# Designing a minibinder against ParE

The target is the plasmid stabilization system protein ParE from Flavobacterium.

Target sequence: MVFKVFLLPLAKKEINESIDFYESKRKGLGKEFLIHLTSYIKILKVYPHICAIKKLPHYRELPLKKFPFVIIFEISQNEVIVHSVFHTSRNSHKKP

Starting binder: METENQRRVRELKEDLEQAKEQEKSMYEDMKEAGGEEAFSEKFGNPEIYETPREQFSNNIKQIEREIVEYAEEDERERERERERER

In silico complex, binder last:
């Protein structure tokens, strides 16, 4: 079964900013970030229930290993709604 | 109507059913691919903290614990209400 993945505006903004940030550090590094993130999105398209619901709010988290980010999402019917691709070194609340 | 704890238990049972179904589907997909390595290659060989098997197992166990916890809280709440009505 395949879920339809929607990126909310904050998640889109965070992804684009992260790509630009890493590309500014080394040519091709932004592409590496995007490829790595995409492999996790592929997992969410098929197995989004692999991640537990966090207590409050009812969001799920999928941390990336190679880059310090967490995908914050929810499942609604046959859709995965990505609220944020959040940088884990921040001390702020990770909810969008 | 349904109490908040009863609603939470119902939602968790639905989540558990979906997680178990997806876990089964993943094992079938791994077998069809020819093993866990071939399966991982389909997703671009993501470097992940826990294997997919470990993640499903841990999530399912967590959901099962939460169902018990909310069901027990619901029973305590109903007992408190019965005592108020006396």
């Amino acid at each position: 079964m395949v879920f339809k993945v929607f990126l909310l505006p904050l998640a889109k903004k965070e992804i684009n900013e992260s790509i630009d940030f890493y590309e500014s550090k080394r040519k091709g590094l932004g592409k590496e970030f995007l490829i790595h993130l995409t492999s996790y999105i592929k997992i969410l398209k098929v197995y989004p229930h692999i991640c537990a619901i966090k207590k409050l709010p009812h969001y799920r988290e999928l941390p990336l290993k190679k880059f310090p980010f967490v995908i914050i999402f929810e499942i609604s019917q046959n859709e995965v709604i990505v609220h944020s691709v959040f940088h884990t070194s921040r001390n702020s609340h990770k909810k969008p | 109507m349904e109490t908040e704890n009863q609603r939470r238990v119902r939602e968790l049972k639905e989540d558990l059913e979906q997680a178990k179904e997806q876990e089964k589907s993943m094992y079938e997909d791994m077998k069809e691919a020819g093993g866990e390595e071939a399966f991982s290659e389909k997703f671009g060989n993501p470097e992940i903290y826990e294997t997919p098997r470990e993640q499903f197992s841990n999530n399912i166990k967590q959901i099962e614990r939460e169902i018990v916890e909310y069901a027990e809280e619901d029973e305590r709440e109903r007992e408190r209400e019965r005592e108020r009505e006396r």

Every structure here is a computed model of binder and target together, and every outcome is a prediction from such models rather than a measurement.

## D15Y, S25I and Q55I

What happens when D15Y, S25I and Q55I make the binder more hydrophobic? Predicted binding is about the same, so the starting design remains the incumbent, the best so far. Position 15 trades its salt bridge with target R60 for packing against target A52 and I53. The pose shifts, position 55 moves from target I50 to Y40, and position 25 still only grazes target Y47.

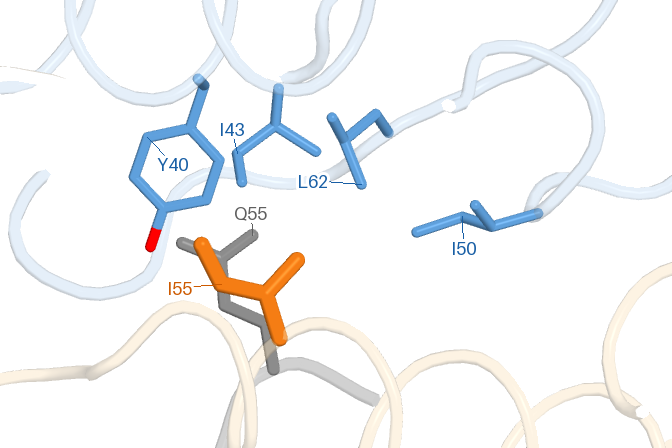
Q55I near target Y40, I43, I50 and L62, with the old binder laid onto the new pose (old side chain gray, new orange, target blue). Only one of the repeated predictions is pictured each time, with dashes for its possible hydrogen bonds; the text follows the consensus of the predictions, so the two can differ.

## A19L and N59V

How do A19L and N59V fare? The mutant is predicted to bind far worse. Leucine settles against target H49, but valine cannot make the asparagine's hydrogen bond to that residue's backbone and only brushes target I50 and A52. Binder E47 and I48 also lose their hold on target Y40.

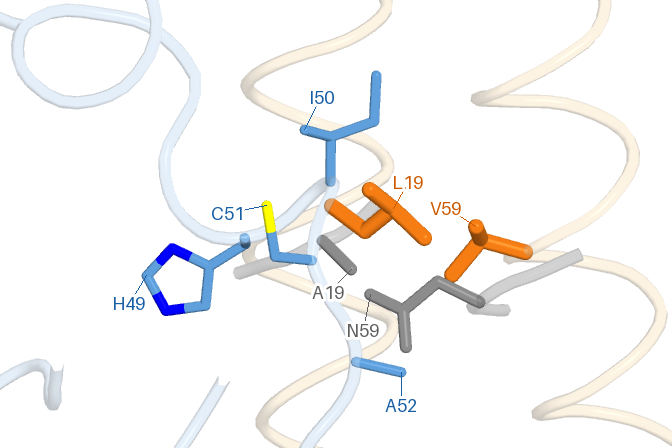
N59V and A19L beside target H49, I50, C51 and A52.

## E47L and F56L

Do the leucines of E47L and F56L suit helix 3? The predicted effect is negative. Binder position 47 loses its backbone hydrogen bond to target Y40 and its packing with target K65 and K66. At position 56, phenylalanine spans target Y47, H49 and I50, whereas the smaller leucine reaches only I50.

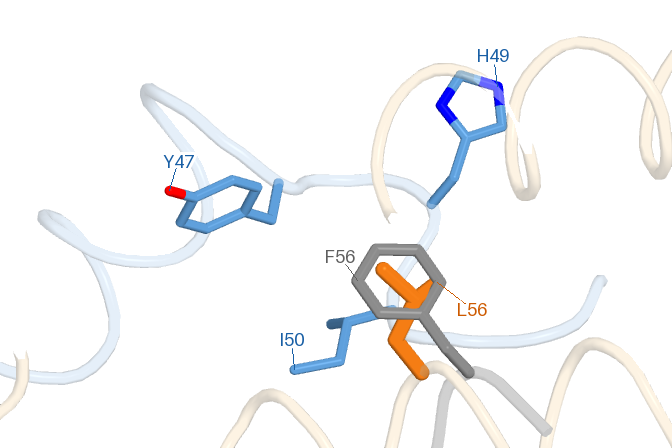
F56L with target Y47, H49 and I50.

## D15I and E47Y

Can the binder spare two acids through D15I and E47Y? Predicted binding is much weaker. In the incumbent, D15 pairs with target R60 and E47 lies against target K65 and K66. Losing this charge complementarity may matter, but the mutant cannot be placed reliably, so its contacts are unknown.

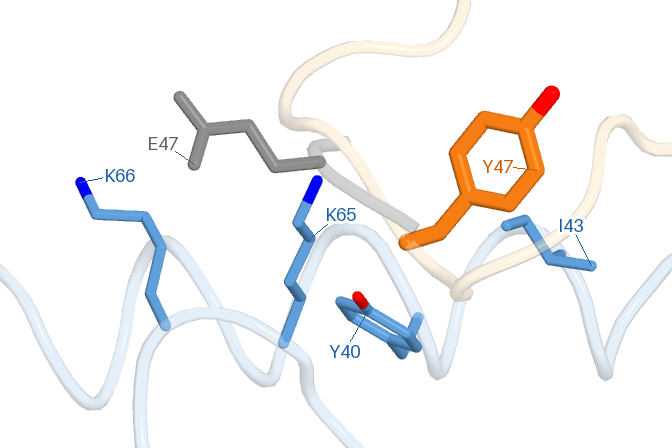
E47Y laid onto the earlier pose, near target Y40, I43, K65 and K66.

## R8F and E47G

What comes of pairing R8F with E47G? The modelled interface deteriorates. Phenylalanine finds target L56, where arginine had no stable partner, but glycine scarcely meets target Y40 and K65, and binder I48 and Y49 lose their packing there. Glycine's flexibility may loosen the start of helix 3.

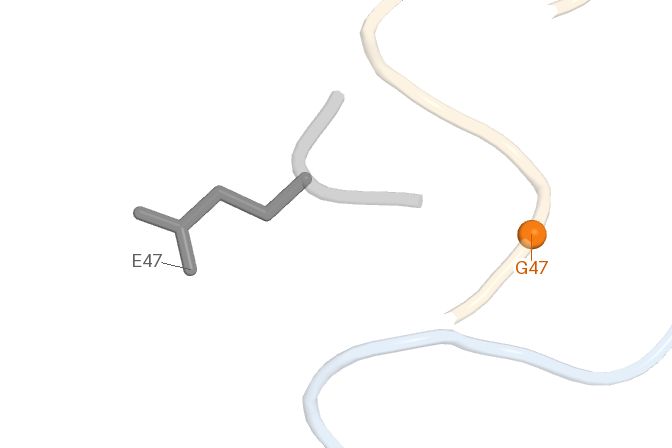
E47G, with the old binder laid onto the new pose.

## S25T, F43S and P46F

S25T, F43S and P46F in effect move a ring from helix 2 to the following loop; what results? This mutant is predicted to bind worse. Threonine meets target Y47, and the new ring covers target Y40, I43 and I50. Serine, however, gives up the old ring's packing against target K42, I43 and Y47, and binder I48 and Y49 again lose contacts.

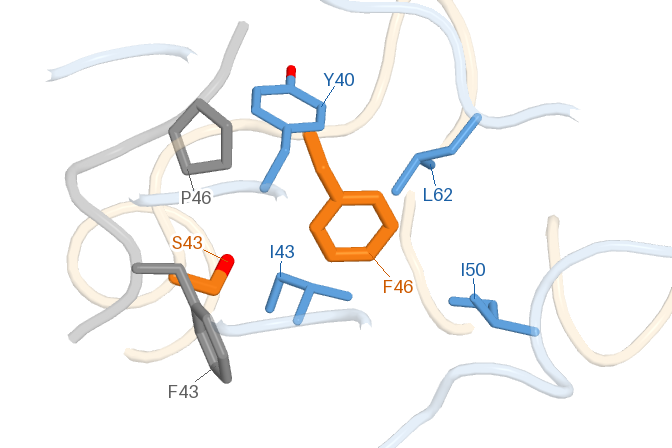
P46F and F43S near target Y40, I43, I50 and L62, with the old binder laid onto the new pose.

## R8N, E47Y and F56Y

How does the binder take R8N, E47Y and F56Y? The predicted effect is strongly negative. Binder position 47 leaves target Y40, K65 and K66, and position 56 retains only target I50. New contacts with target L56, including one from the asparagine, apparently do not compensate.

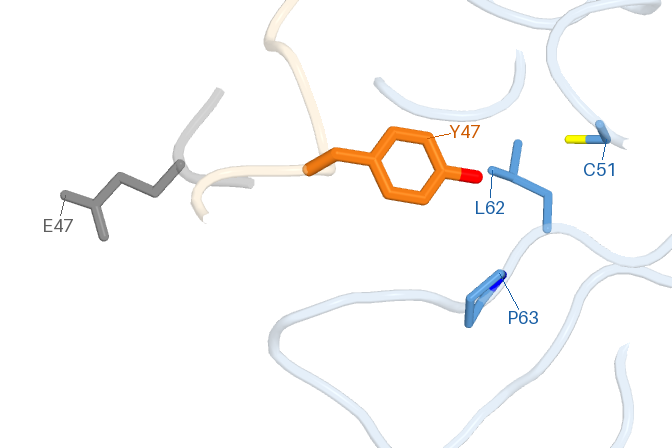
E47Y near target C51, L62 and P63, with the old binder laid onto the new pose.

## D15M and E47Q

What about the neutral, flexible side chains of D15M and E47Q? Predicted binding is far weaker, and no trustworthy pose emerges. Glutamine keeps glutamate's shape without its charge, which hints again that the acids facing target R60, K65 and K66 are useful, though neither substitution is tested alone.

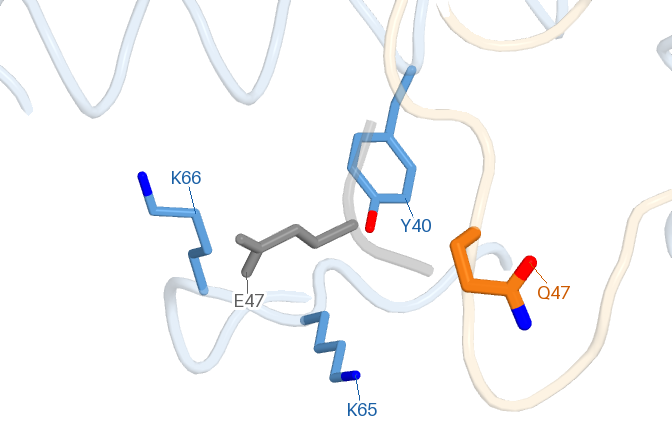
E47Q laid onto the earlier pose, near target Y40, K65 and K66.

## P52M and E66D

What do P52M and E66D do in helix 3? The modelled interface improves greatly, and both substitutions enter the incumbent. Proline only skims target I50, while methionine reaches across the hydrophobic patch of target I43, Y47 and I50. Binder N45 gains a hydrogen bond to target S39, though binder E47 loses its bond to target Y40.

Position 66 has no lasting contact either way. P52M is therefore the likelier cause, perhaps also because removing proline steadies the helix, but it is not isolated.

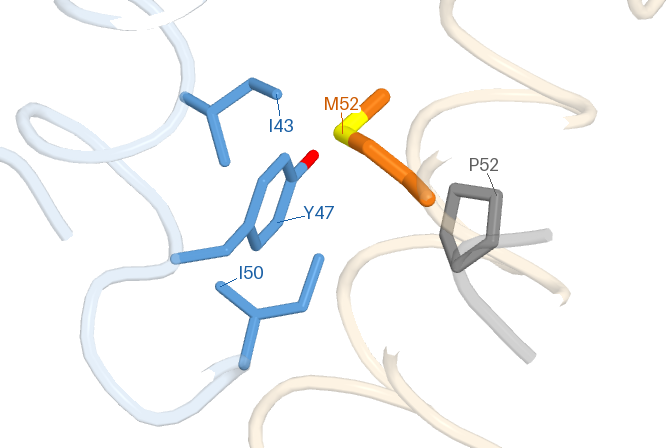
P52M with target I43, Y47 and I50.

## E4V, R7F and I48K

Where do E4V, R7F and I48K lead? The predicted effect is roughly neutral, and the incumbent stays. Positions 4 and 7 remain unengaged, and lysine abandons isoleucine's packing against target Y40 and I43. A new backbone hydrogen bond from binder P46 to target Y40 may offset the loss.

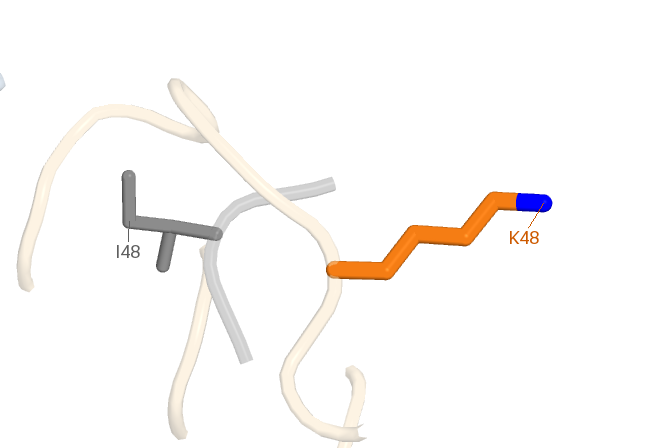
I48K, with the old binder laid onto the new pose.

## Q18E, Q22A and N59Q

What if three amides change through Q18E, Q22A and N59Q? Predicted binding is weaker. Position 18 still rests on target H49, but alanine cannot make binder Q22's hydrogen bonds to that histidine's side chain and backbone. Binder N59 bonds to the backbone of target I50 in this incumbent, and the longer glutamine loses that link. The salt bridge to target R60 also goes.

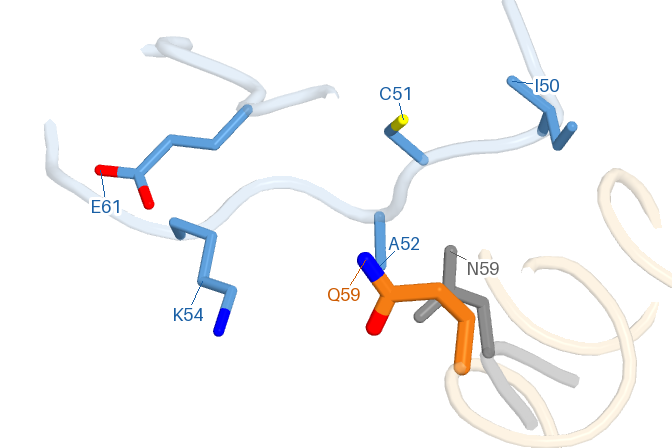
N59Q near target I50, C51 and A52.

## K42S and Q55H

Do K42S and Q55H make a difference? Predicted binding is essentially unchanged, and neither is kept. Binder position 42 stays at the fringe of the interface. Histidine extends position 55's reach from target I50 to L62 and P63, so added contact alone does not guarantee a gain.

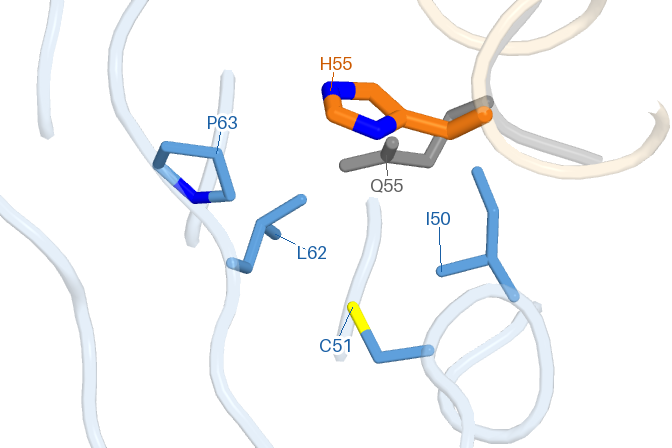
Q55H with target I50, C51, L62 and P63.

## K42N, F43N and E47P

How do K42N, F43N and E47P play out? The modelled interface deteriorates sharply. Position 42 loses its marginal contact, and the small, polar asparagine at 43 cannot reproduce the ring's packing against target K42 and I43. Proline does meet target I43, but binder N45 and I48 release target S39 and Y40, respectively.

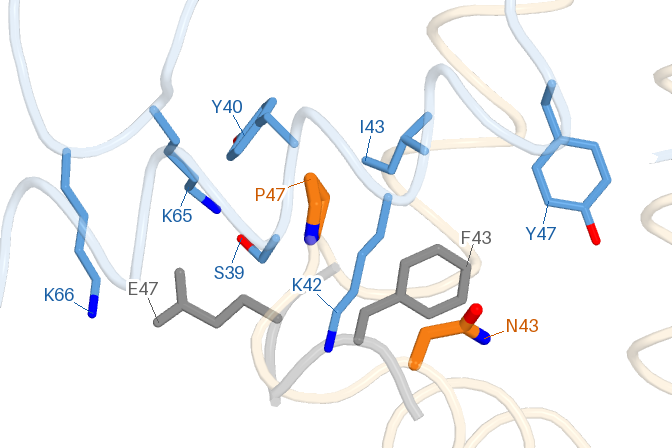
F43N and E47P near target S39, Y40, K42 and I43.

## A19H, F39I and F43W

What follows from A19H, F39I and F43W? The mutant is predicted to bind much worse. Isoleucine loses binder F39's contact with target Y47. Yet histidine hydrogen-bonds to the target backbone at H49, C51 and A52, and tryptophan adds target V46 and Y47 to position 43's partners. The contacts do not explain so large a drop.

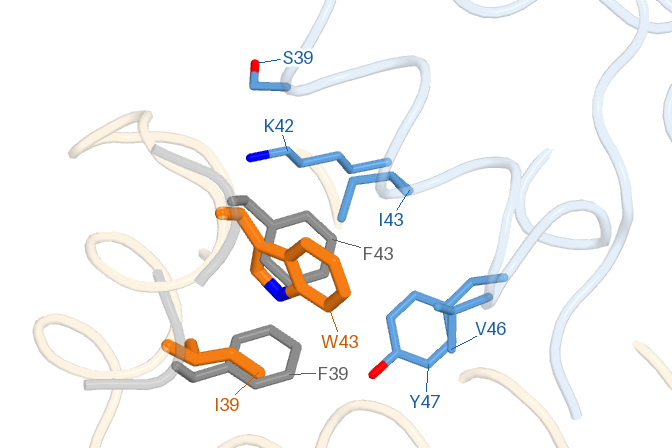
F43W and F39I beside target K42, I43, V46 and Y47.

## A19Y and N59W

Is there room for the aromatics of A19Y and N59W? The predicted effect is negative, and large. Tyrosine bonds to the backbone of target C51 and A52, and tryptophan lies against both. However, position 59 loses its hydrogen bond to target I50, and binder Q22 its bond to the target H49 side chain. The bulk may disturb this polar fit.

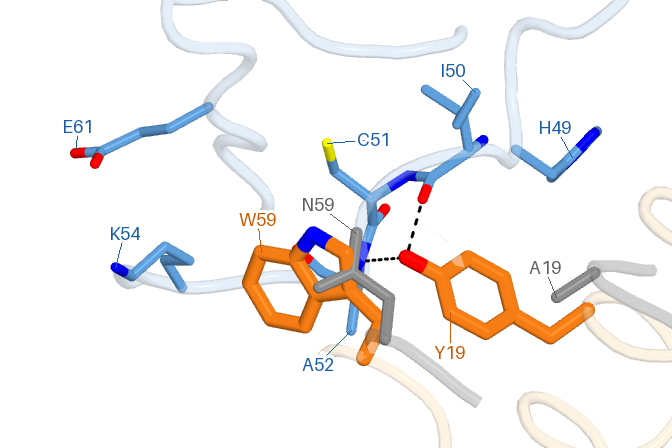
N59W and A19Y around target H49, I50, C51 and A52.

## M26I and N59F

And M26I with N59F, leaving binder A19 alone? Predicted binding is weaker than the incumbent's. Position 26 keeps its contact with target Y47. Phenylalanine spreads over target H49 through A52 but cannot supply asparagine's hydrogen bond, and binder Q22 again loses its bond to the target H49 side chain.

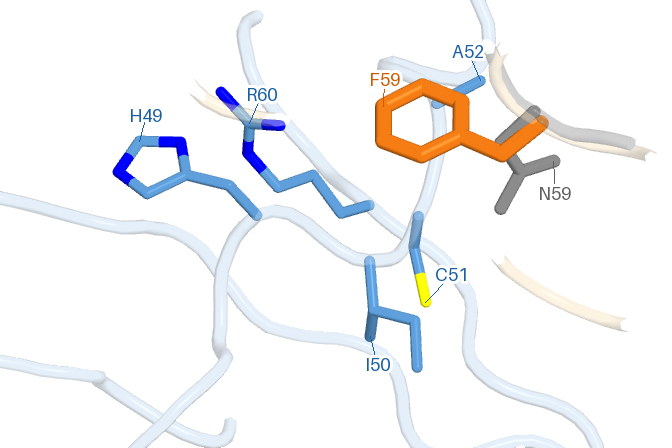
N59F with target H49, I50, C51, A52 and R60.

## R8F, G44W and Q55Y

What do the widely spaced aromatics of R8F, G44W and Q55Y bring? Predicted binding is stronger, and this mutant becomes the incumbent. Position 8 moves from target L56 to I53, K54 and K55, while the loop tryptophan lies against target T38 and K42. Tyrosine keeps target I50, adds L62, P63 and K65, and hydrogen-bonds to the P63 backbone.

Each ring meets a lysine, whose long hydrocarbon stem suits aromatic packing. Helix 1 also gains hydrogen bonds to target I53, K55 and H58. No single substitution can take the credit.

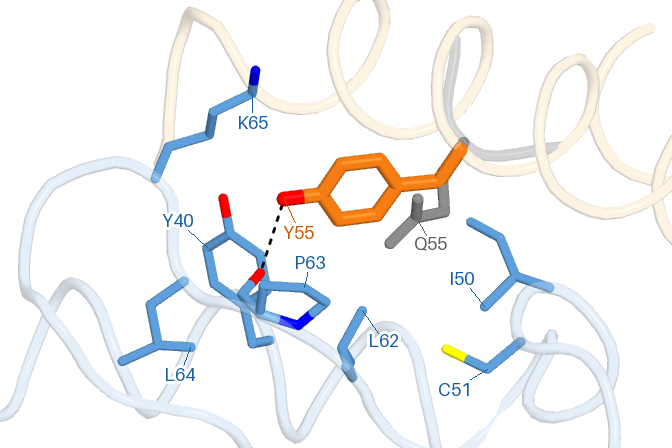
Q55Y among target I50, L62, P63 and K65.

## Q22Y, T51I and N59M

How does this incumbent respond to Q22Y, T51I and N59M? The modelled interface deteriorates severely. Tyrosine still bonds to target H49's side chain, but loses the bond to its backbone and the packing with target Y47. Isoleucine keeps target K65 but not Y40. Methionine touches more of the target than asparagine does, yet forfeits the hydrogen bond to target I50.

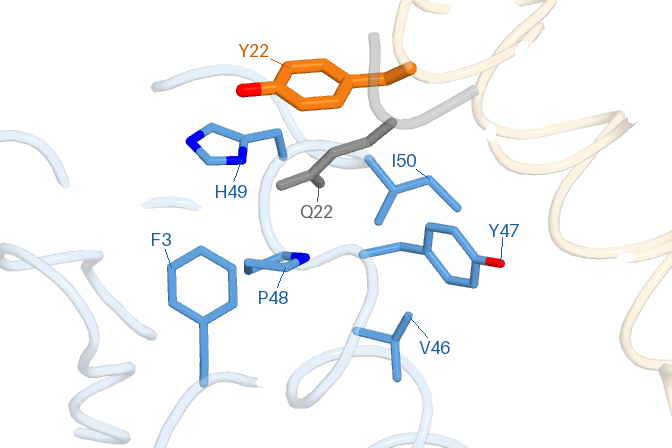
Q22Y near target Y47, P48, H49 and I50.

## What ParE wants from a binder

The best design carries R8F, G44W, P52M, Q55Y and E66D, and is predicted to bind far better than the start, with a confidently modelled interface.

Final binder: METENQRFVRELKEDLEQAKEQEKSMYEDMKEAGGEEAFSEKFWNPEIYETMREYFSNNIKQIERDIVEYAEEDERERERERERER

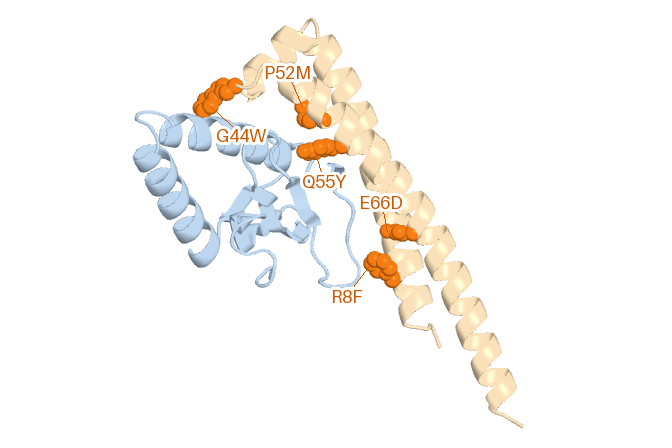
The final complex, with the target pale blue, the binder pale orange and the substituted side chains as orange spheres.

The predictions favor hydrophobic cover over target I43, Y47 and I50, supplied by a flexible methionine at binder position 52 alongside M26, F39, F43 and F56. Around this center, they favor aromatics at binder positions 8, 44 and 55, at least as a set.

They also favor precisely placed polar groups: binder Q22 bonding to target H49, binder N59 to the backbone of target I50, and acidic binder D15 pairing with target R60, although one mutant loses that salt bridge without evident cost.

The changes to avoid are inferred from combined substitutions. Every mutant that replaces binder Q22, F43, E47, F56 or N59, or enlarges A19, is predicted to bind worse, even though E47 is not among the final contacts. Along target H49 to A52 especially, the models prefer well-placed amides to bulkier side chains that add packing but displace those hydrogen bonds.